Minibinder design against a bacterial HTH bat-type domain-containing protein

The target was a bacterial HTH bat-type domain-containing protein.

Target sequence: MFEEFDYIEGKNLLKLDFENNRKILVVDIHLKTGKRLSRRYPEENFKILEVFRSDRVIHTCLVSLNFSQTVFAADNYNKDMLSLFDDIIFDLPFFGNKSKFTFSLITENQYLHQFFDQLQNYGKIKLVSVQKPNQSSEYLLDDLTPRQRDAILLAKELGYYEWPRKMNAGQIAKHMNITKSTLVEHLHKAENVIINQLLIGF

Starting binder: PLKYQLLFEPLEPPGSIGMGVLIVIAMAAQGVPVTEDMLYILEEALEVFKEKGKEKQYEKTKELYEFFKKNYDFEQKLQ

Predicted complex (target, then binder):
Amino acid sequence: MFEEFDYIEGKNLLKLDFENNRKILVVDIHLKTGKRLSRRYPEENFKILEVFRSDRVIHTCLVSLNFSQTVFAADNYNKDMLSLFDDIIFDLPFFGNKSKFTFSLITENQYLHQFFDQLQNYGKIKLVSVQKPNQSSEYLLDDLTPRQRDAILLAKELGYYEWPRKMNAGQIAKHMNITKSTLVEHLHKAENVIINQLLIGF
Amino acid sequence: PLKYQLLFEPLEPPGSIGMGVLIVIAMAAQGVPVTEDMLYILEEALEVFKEKGKEKQYEKTKELYEFFKKNYDFEQKLQ
Repeated sequence: MFEEFDYIEGKNLLKLDFENNRKILVVDIHLKTGKRLSRRYPEENFKILEVFRSDRVIHTCLVSLNFSQTVFAADNYNKDMLSLFDDIIFDLPFFGNKSKFTFSLITENQYLHQFFDQLQNYGKIKLVSVQKPNQSSEYLLDDLTPRQRDAILLAKELGYYEWPRKMNAGQIAKHMNITKSTLVEHLHKAENVIINQLLIGF
Repeated sequence: PLKYQLLFEPLEPPGSIGMGVLIVIAMAAQGVPVTEDMLYILEEALEVFKEKGKEKQYEKTKELYEFFKKNYDFEQKLQ
């Protein structure tokens, strides 16, 4: 990170070029007080291609970044296969093991189909979910009723899900002015929704 | 563009776990934070490459793993 930058916020990945080890991004560059954007940076690994917008200390820019070449120096990691990722932006979550794992990507439908077709030659591939980019965990909570959401949020805050547990169901029910059986029902239903969403496809 | 979550079940090694390594490499190259699950896939790939006698893939994956592990451990200390 250059000295004049406070931080950089990635907004869009527009292109990956694995053959030339470069990526093209739209970013917001937040400058430190009294600093200005340079017209040219001394390292070839960062270039500002275009400044779309400047607002005080925030500059929305198109930038070119160079990858670490060590990451792509492995001859056994077919560079032609890496070109499949040129139109794909990876995102979290990523989990699983050598037998089965899940990963997330952001792309247009046509590039998804091309990627899907290629990967079928290397294993079984299944679409698990589709959603708008940049969804937060708040959207998982939208599938809960207000009562289920209140119950699971309070249970989490009071340590019900900690090991060792800090508070039992009876104590949490007291905080909510409901019966223990009603709380347990709310928690069970909330858990079922969340677990099924997180483990869809398993 | 939309966000897609995919589930992948690789064919038997060595080629199929190599795709898992490529995905982790691509994620890291894009700036996705290295996670324990990404490191775990590399660890399992190392075991497979060793068992199948894939010396070149093993050595390259080991270099990548050690690089990502060092950066992961450093970032955990900053948290």

All structures and binding outcomes described here were computed, not measured.

Trial 1 made Q30->A in the binder's first helix. Q30 had lain against target L13, L16, I89 and F90 and hydrogen-bonded to the backbone of I88 and F90. Predicted affinity fell sharply from that of the parent, the best design so far. The variant could not be placed reliably. Alanine cannot form those hydrogen bonds, which probably anchored this end of the helix.

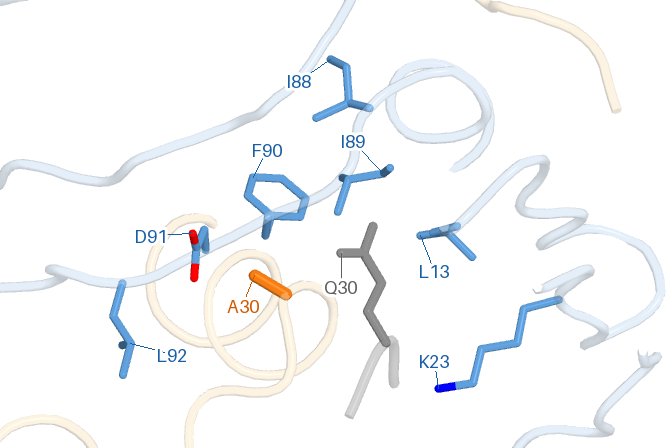
Q30->A overlaid on the parent's pose near target L13, I88, I89 and F90, with the old side chain gray, the new one orange and target residues blue. Dashes in these pictures mark polar contacts in a single prediction; only those that persist from model to model count as bonds in the text.

Trial 2 tested F8->K in the binder's strand, where F8 paired with the backbone of target F101 and nestled among F101, L119 and Y122 through I125. The variant ranked worse. Lysine kept the backbone pairing but lost target L119, Y122 and K124, suggesting that a flexible, charged chain filled this largely hydrophobic site less well than a ring.

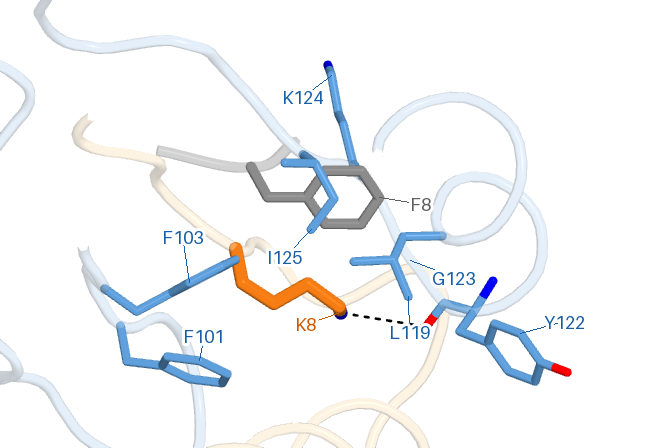
F8->K among target F101, L119, Y122 and I125.

Trial 3 combined K3->Y + L64->W. Binder K3, on the strand, had formed a salt bridge with target D91 and a hydrogen bond to the L92 backbone; binder L64, in the third helix, touched target V71 and Y77. The pair came out far behind in the prediction. Tyrosine traded those polar links for a hydrogen bond to target S104, and tryptophan found no stable contact. Either loss could have been responsible.

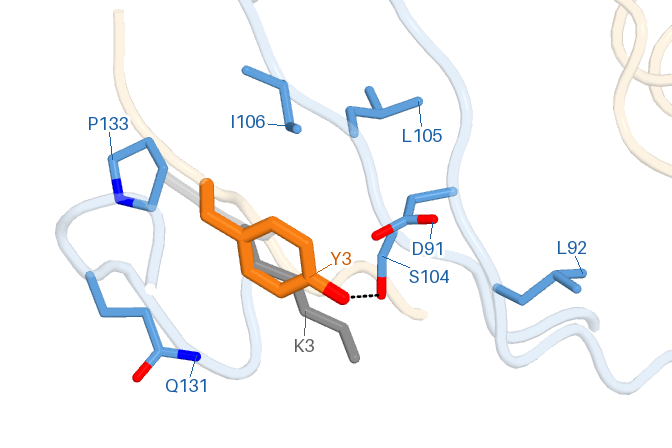
K3->Y beside target D91, L92, S104 and I106.

Trial 4 introduced M27->T in the first helix, where methionine rested on target F90 and F94. The mutation was predicted to be deleterious. Threonine only grazed target F90 and D91, and was probably too short and polar to cover the aromatic patch.

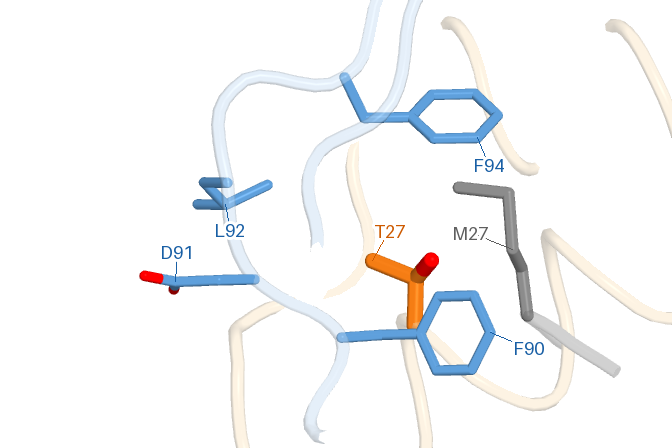
M27->T near target F90, D91 and F94.

Trial 5 paired K3->T + F8->Q, replacing the lysine that bridged to target D91 and the ring beside target F101 and L119. By the model, this variant was much less likely to bind. Its placement was too uncertain to read contacts from. Losing both a charge pair and hydrophobic packing was a plausible cause, though their shares could not be separated.

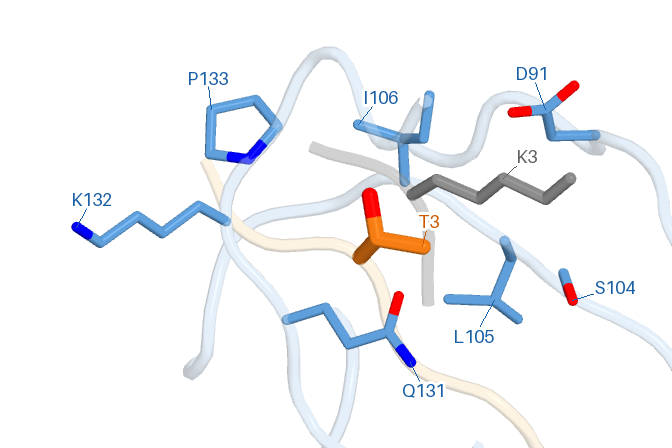
K3->T near target D91, I106 and Q131.

Trial 6 reversed a charge in the third helix with K56->E. The lysine had only brushed target N76. Predicted affinity was about unchanged, and the parent was kept. Glutamate made no lasting contact, consistent with a peripheral position where charge mattered little.

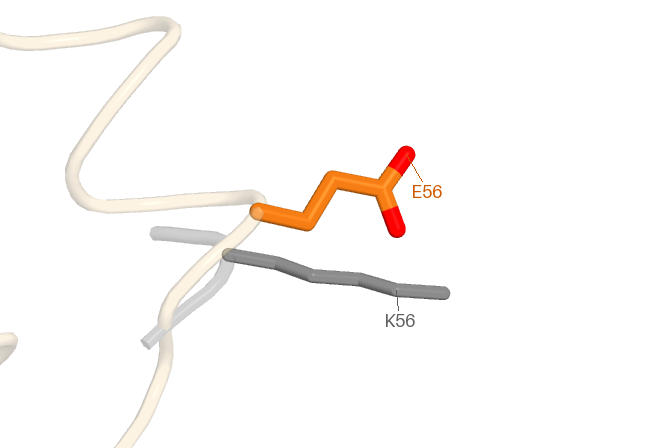
K56->E with the parent overlaid on the new pose and no target residue close enough to draw.

Trial 7 made I25->T + A29->E in the first helix. Both old residues had touched target F72, and the isoleucine also met Y77. The pair was predicted to be neutral and was not retained. Threonine had no consistent partner, while glutamate lay against target T70. This edge of the interface appeared to tolerate polar residues, although opposing effects could have cancelled.

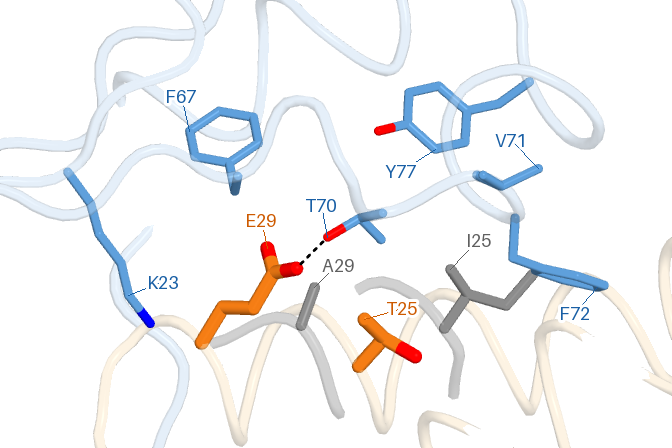
I25->T + A29->E near target T70, F72 and Y77.

Trial 8 tested I23->L + G31->I. Binder I23, in the first helix, sat among target F85, F90, F101 and F103, while G31 in the following loop just reached target K23. The variant ranked far worse, and no dependable pose emerged. Leucine may have fitted the aromatic cluster poorly, or the loop may have needed glycine's flexibility.

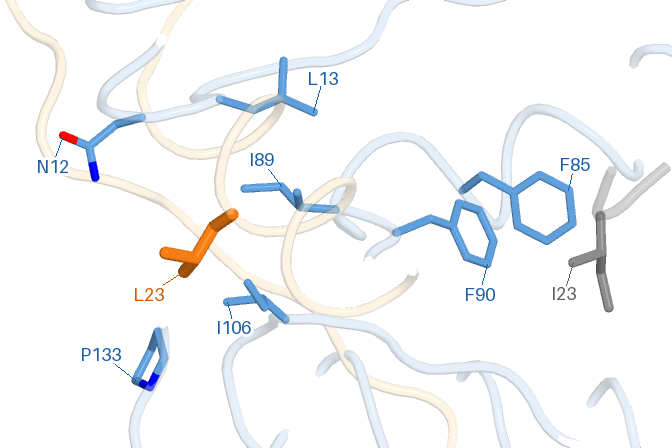
I23->L overlaid on the parent's pose, with target F85, I89 and F90.

Trial 9 combined L11->G + F67->I. Binder L11, just past the strand, touched target Y122 and G123 and shared a backbone hydrogen bond with Y122. Binder F67, in the third helix, had no regular target partner. Predicted affinity rose, and this design became the parent. Glycine kept the backbone bond, isoleucine still made no stable contact, and binder V48 now met target K98. These contacts did not clearly explain the gain or assign it to either mutation.

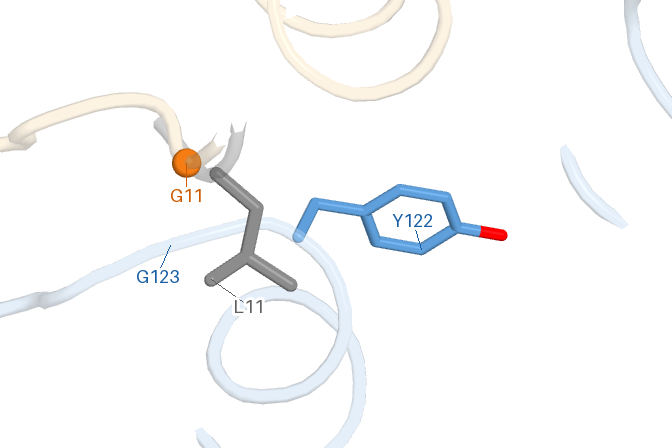
L11->G beside target Y122 and G123, with the previous binder overlaid on the new pose.

Trial 10 tried E9->Y + I23->L. Binder E9, on the strand, lay against target K100 and K124, and binder I23 now touched target F85, F101 and F103. The pair was predicted to be strongly deleterious. Both new residues kept those neighbours, and leucine added target F90, so their contacts offered little explanation. Removing a negative charge between lysines may have hurt. I23->L had also featured in trial 8, making it suspect without isolating its effect.

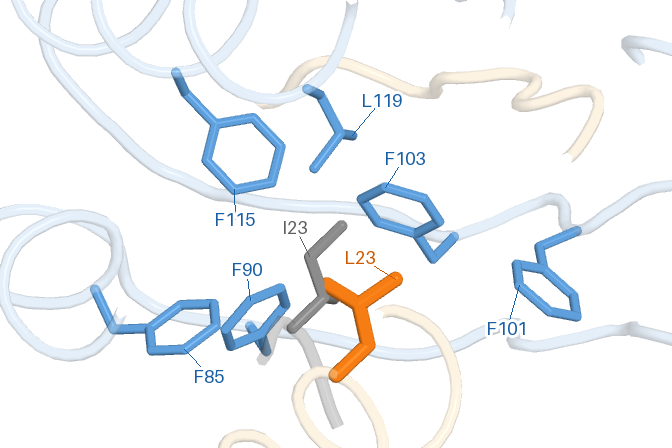
I23->L among target F85, F90, F101 and F103.

Trial 11 made L7->F on the strand, where leucine touched target K100 and T102 and paired with the K126 backbone. The variant came out ahead in the prediction and became the parent. Phenylalanine preserved the pairing and the target K100 contact, and exchanged T102 for packing against K126. Its ring probably offered a broader surface to the aliphatic stems of these lysines.

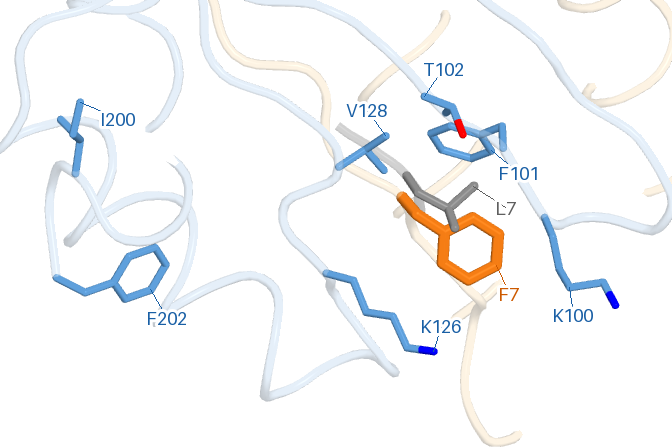
L7->F near target K100, T102 and K126.

Trial 12 tested F7->L + E9->D. Binder F7 had rested on target K100 and K126, and binder E9 on target K100 and K124. The design ranked worse. Backbone pairing survived, but leucine no longer packed against target K126, nor aspartate against K124. Undoing the previous mutation could have accounted for the drop, leaving the effect of the shorter acid uncertain.

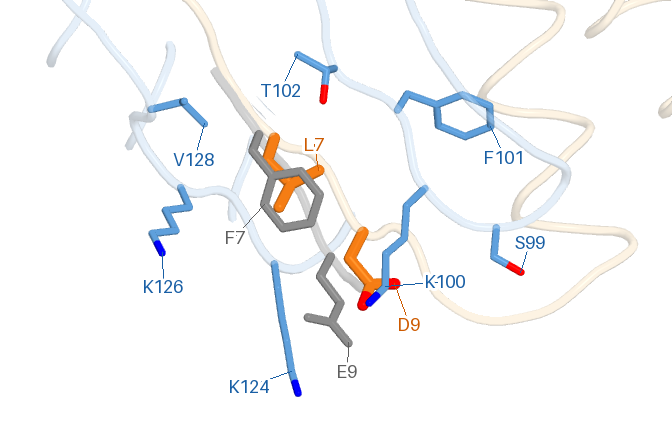
F7->L + E9->D beside target K100, K124 and K126.

Trial 13 introduced Q5->R on the strand. Glutamine had touched target T102 and V128, paired with the V128 and S129 backbone, and hydrogen-bonded through its side chain to S129. Predicted affinity fell steeply. Arginine lost that side-chain bond but made others to target T102, S104 and the P93 backbone. The added contacts did not account for the fall; confining a large charged group there may have cost more than they returned.

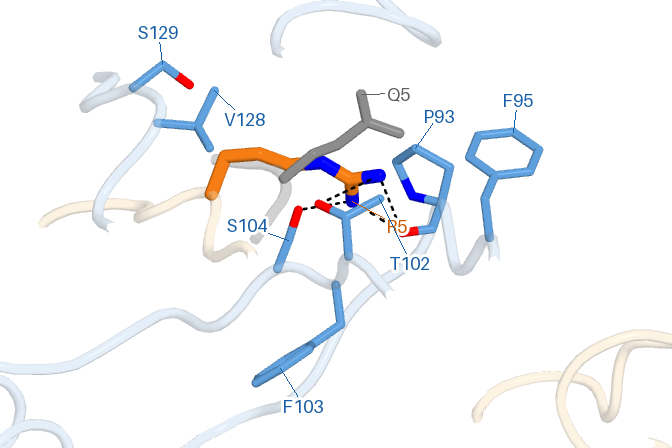
Q5->R among target P93, T102, S104 and S129.

Trial 14 made G15->P + A26->V in the first helix. Glycine had skimmed target Y122, and alanine sat against target F85 and F90. The model found the variant far less likely to bind. The pose shifted, proline made no persistent contact, valine kept only target F90, and binder F8 lost its packing against target F101. Valine may have crowded a tight site, or proline may have distorted the start of the helix.

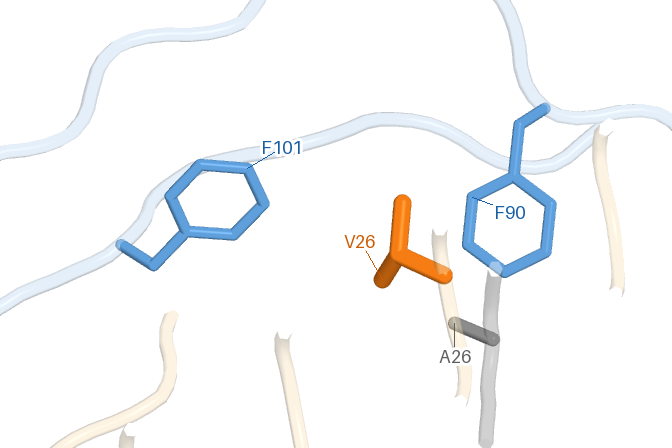
A26->V near target F90 and F101, with the parent overlaid on the new pose.

Trial 15 tested G18->N at a first-helix position with no stable target contact. It came out far behind in the prediction. Asparagine found no partner either, so direct contacts did not explain the result. Binder S16 lost its hydrogen bond to the target Y122 backbone, hinting that the added side chain disturbed how the helix sat.

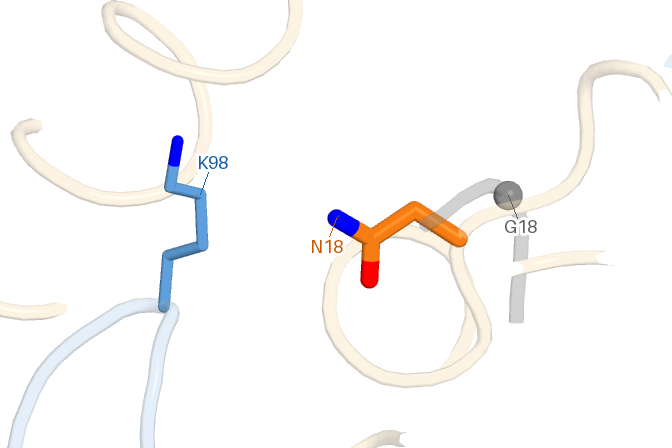
G18->N near target K98, with the parent overlaid on the new pose.

The best design came from trial 11 and carried L7->F + L11->G + F67->I. It ranked far better than the start, with a confidently predicted interface.

Final binder: PLKYQLFFEPGEPPGSIGMGVLIVIAMAAQGVPVTEDMLYILEEALEVFKEKGKEKQYEKTKELYEIFKKNYDFEQKLQ

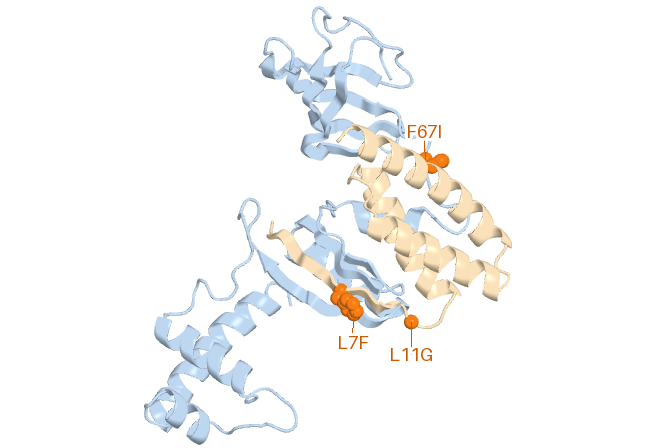
The final complex, with the target pale blue, the binder pale orange and side chains that differ from the start as orange spheres.

The predictions favored a binder strand, roughly positions 2 to 9, paired between target segments F101 to T107 and K124 to Q131. Along it, the best design held Y4, L6 and F8 against hydrophobic target residues, K3 opposite target D91, an uncharged Q5, and F7 and E9 beside target lysines. Single mutations supported phenylalanine over leucine at binder position 7, phenylalanine over lysine at 8, and glutamine over arginine at 5. Evidence for binder K3 and E9, and for the gain from G11 with I67, came only from paired mutations.

In the binder's first helix, the predictions favored a long hydrophobic M27 over target F90 and F94, a Q30 amide reaching the target backbone, and glycine at 18. Less directly, they supported keeping binder I23 and a small A26 against the target's phenylalanine cluster. Binder positions 25, 29 and 56 appeared more forgiving. The changes to avoid, by the model, were positive charge at 5 or 8, shorter side chains at 27 or 30, and added bulk at 18.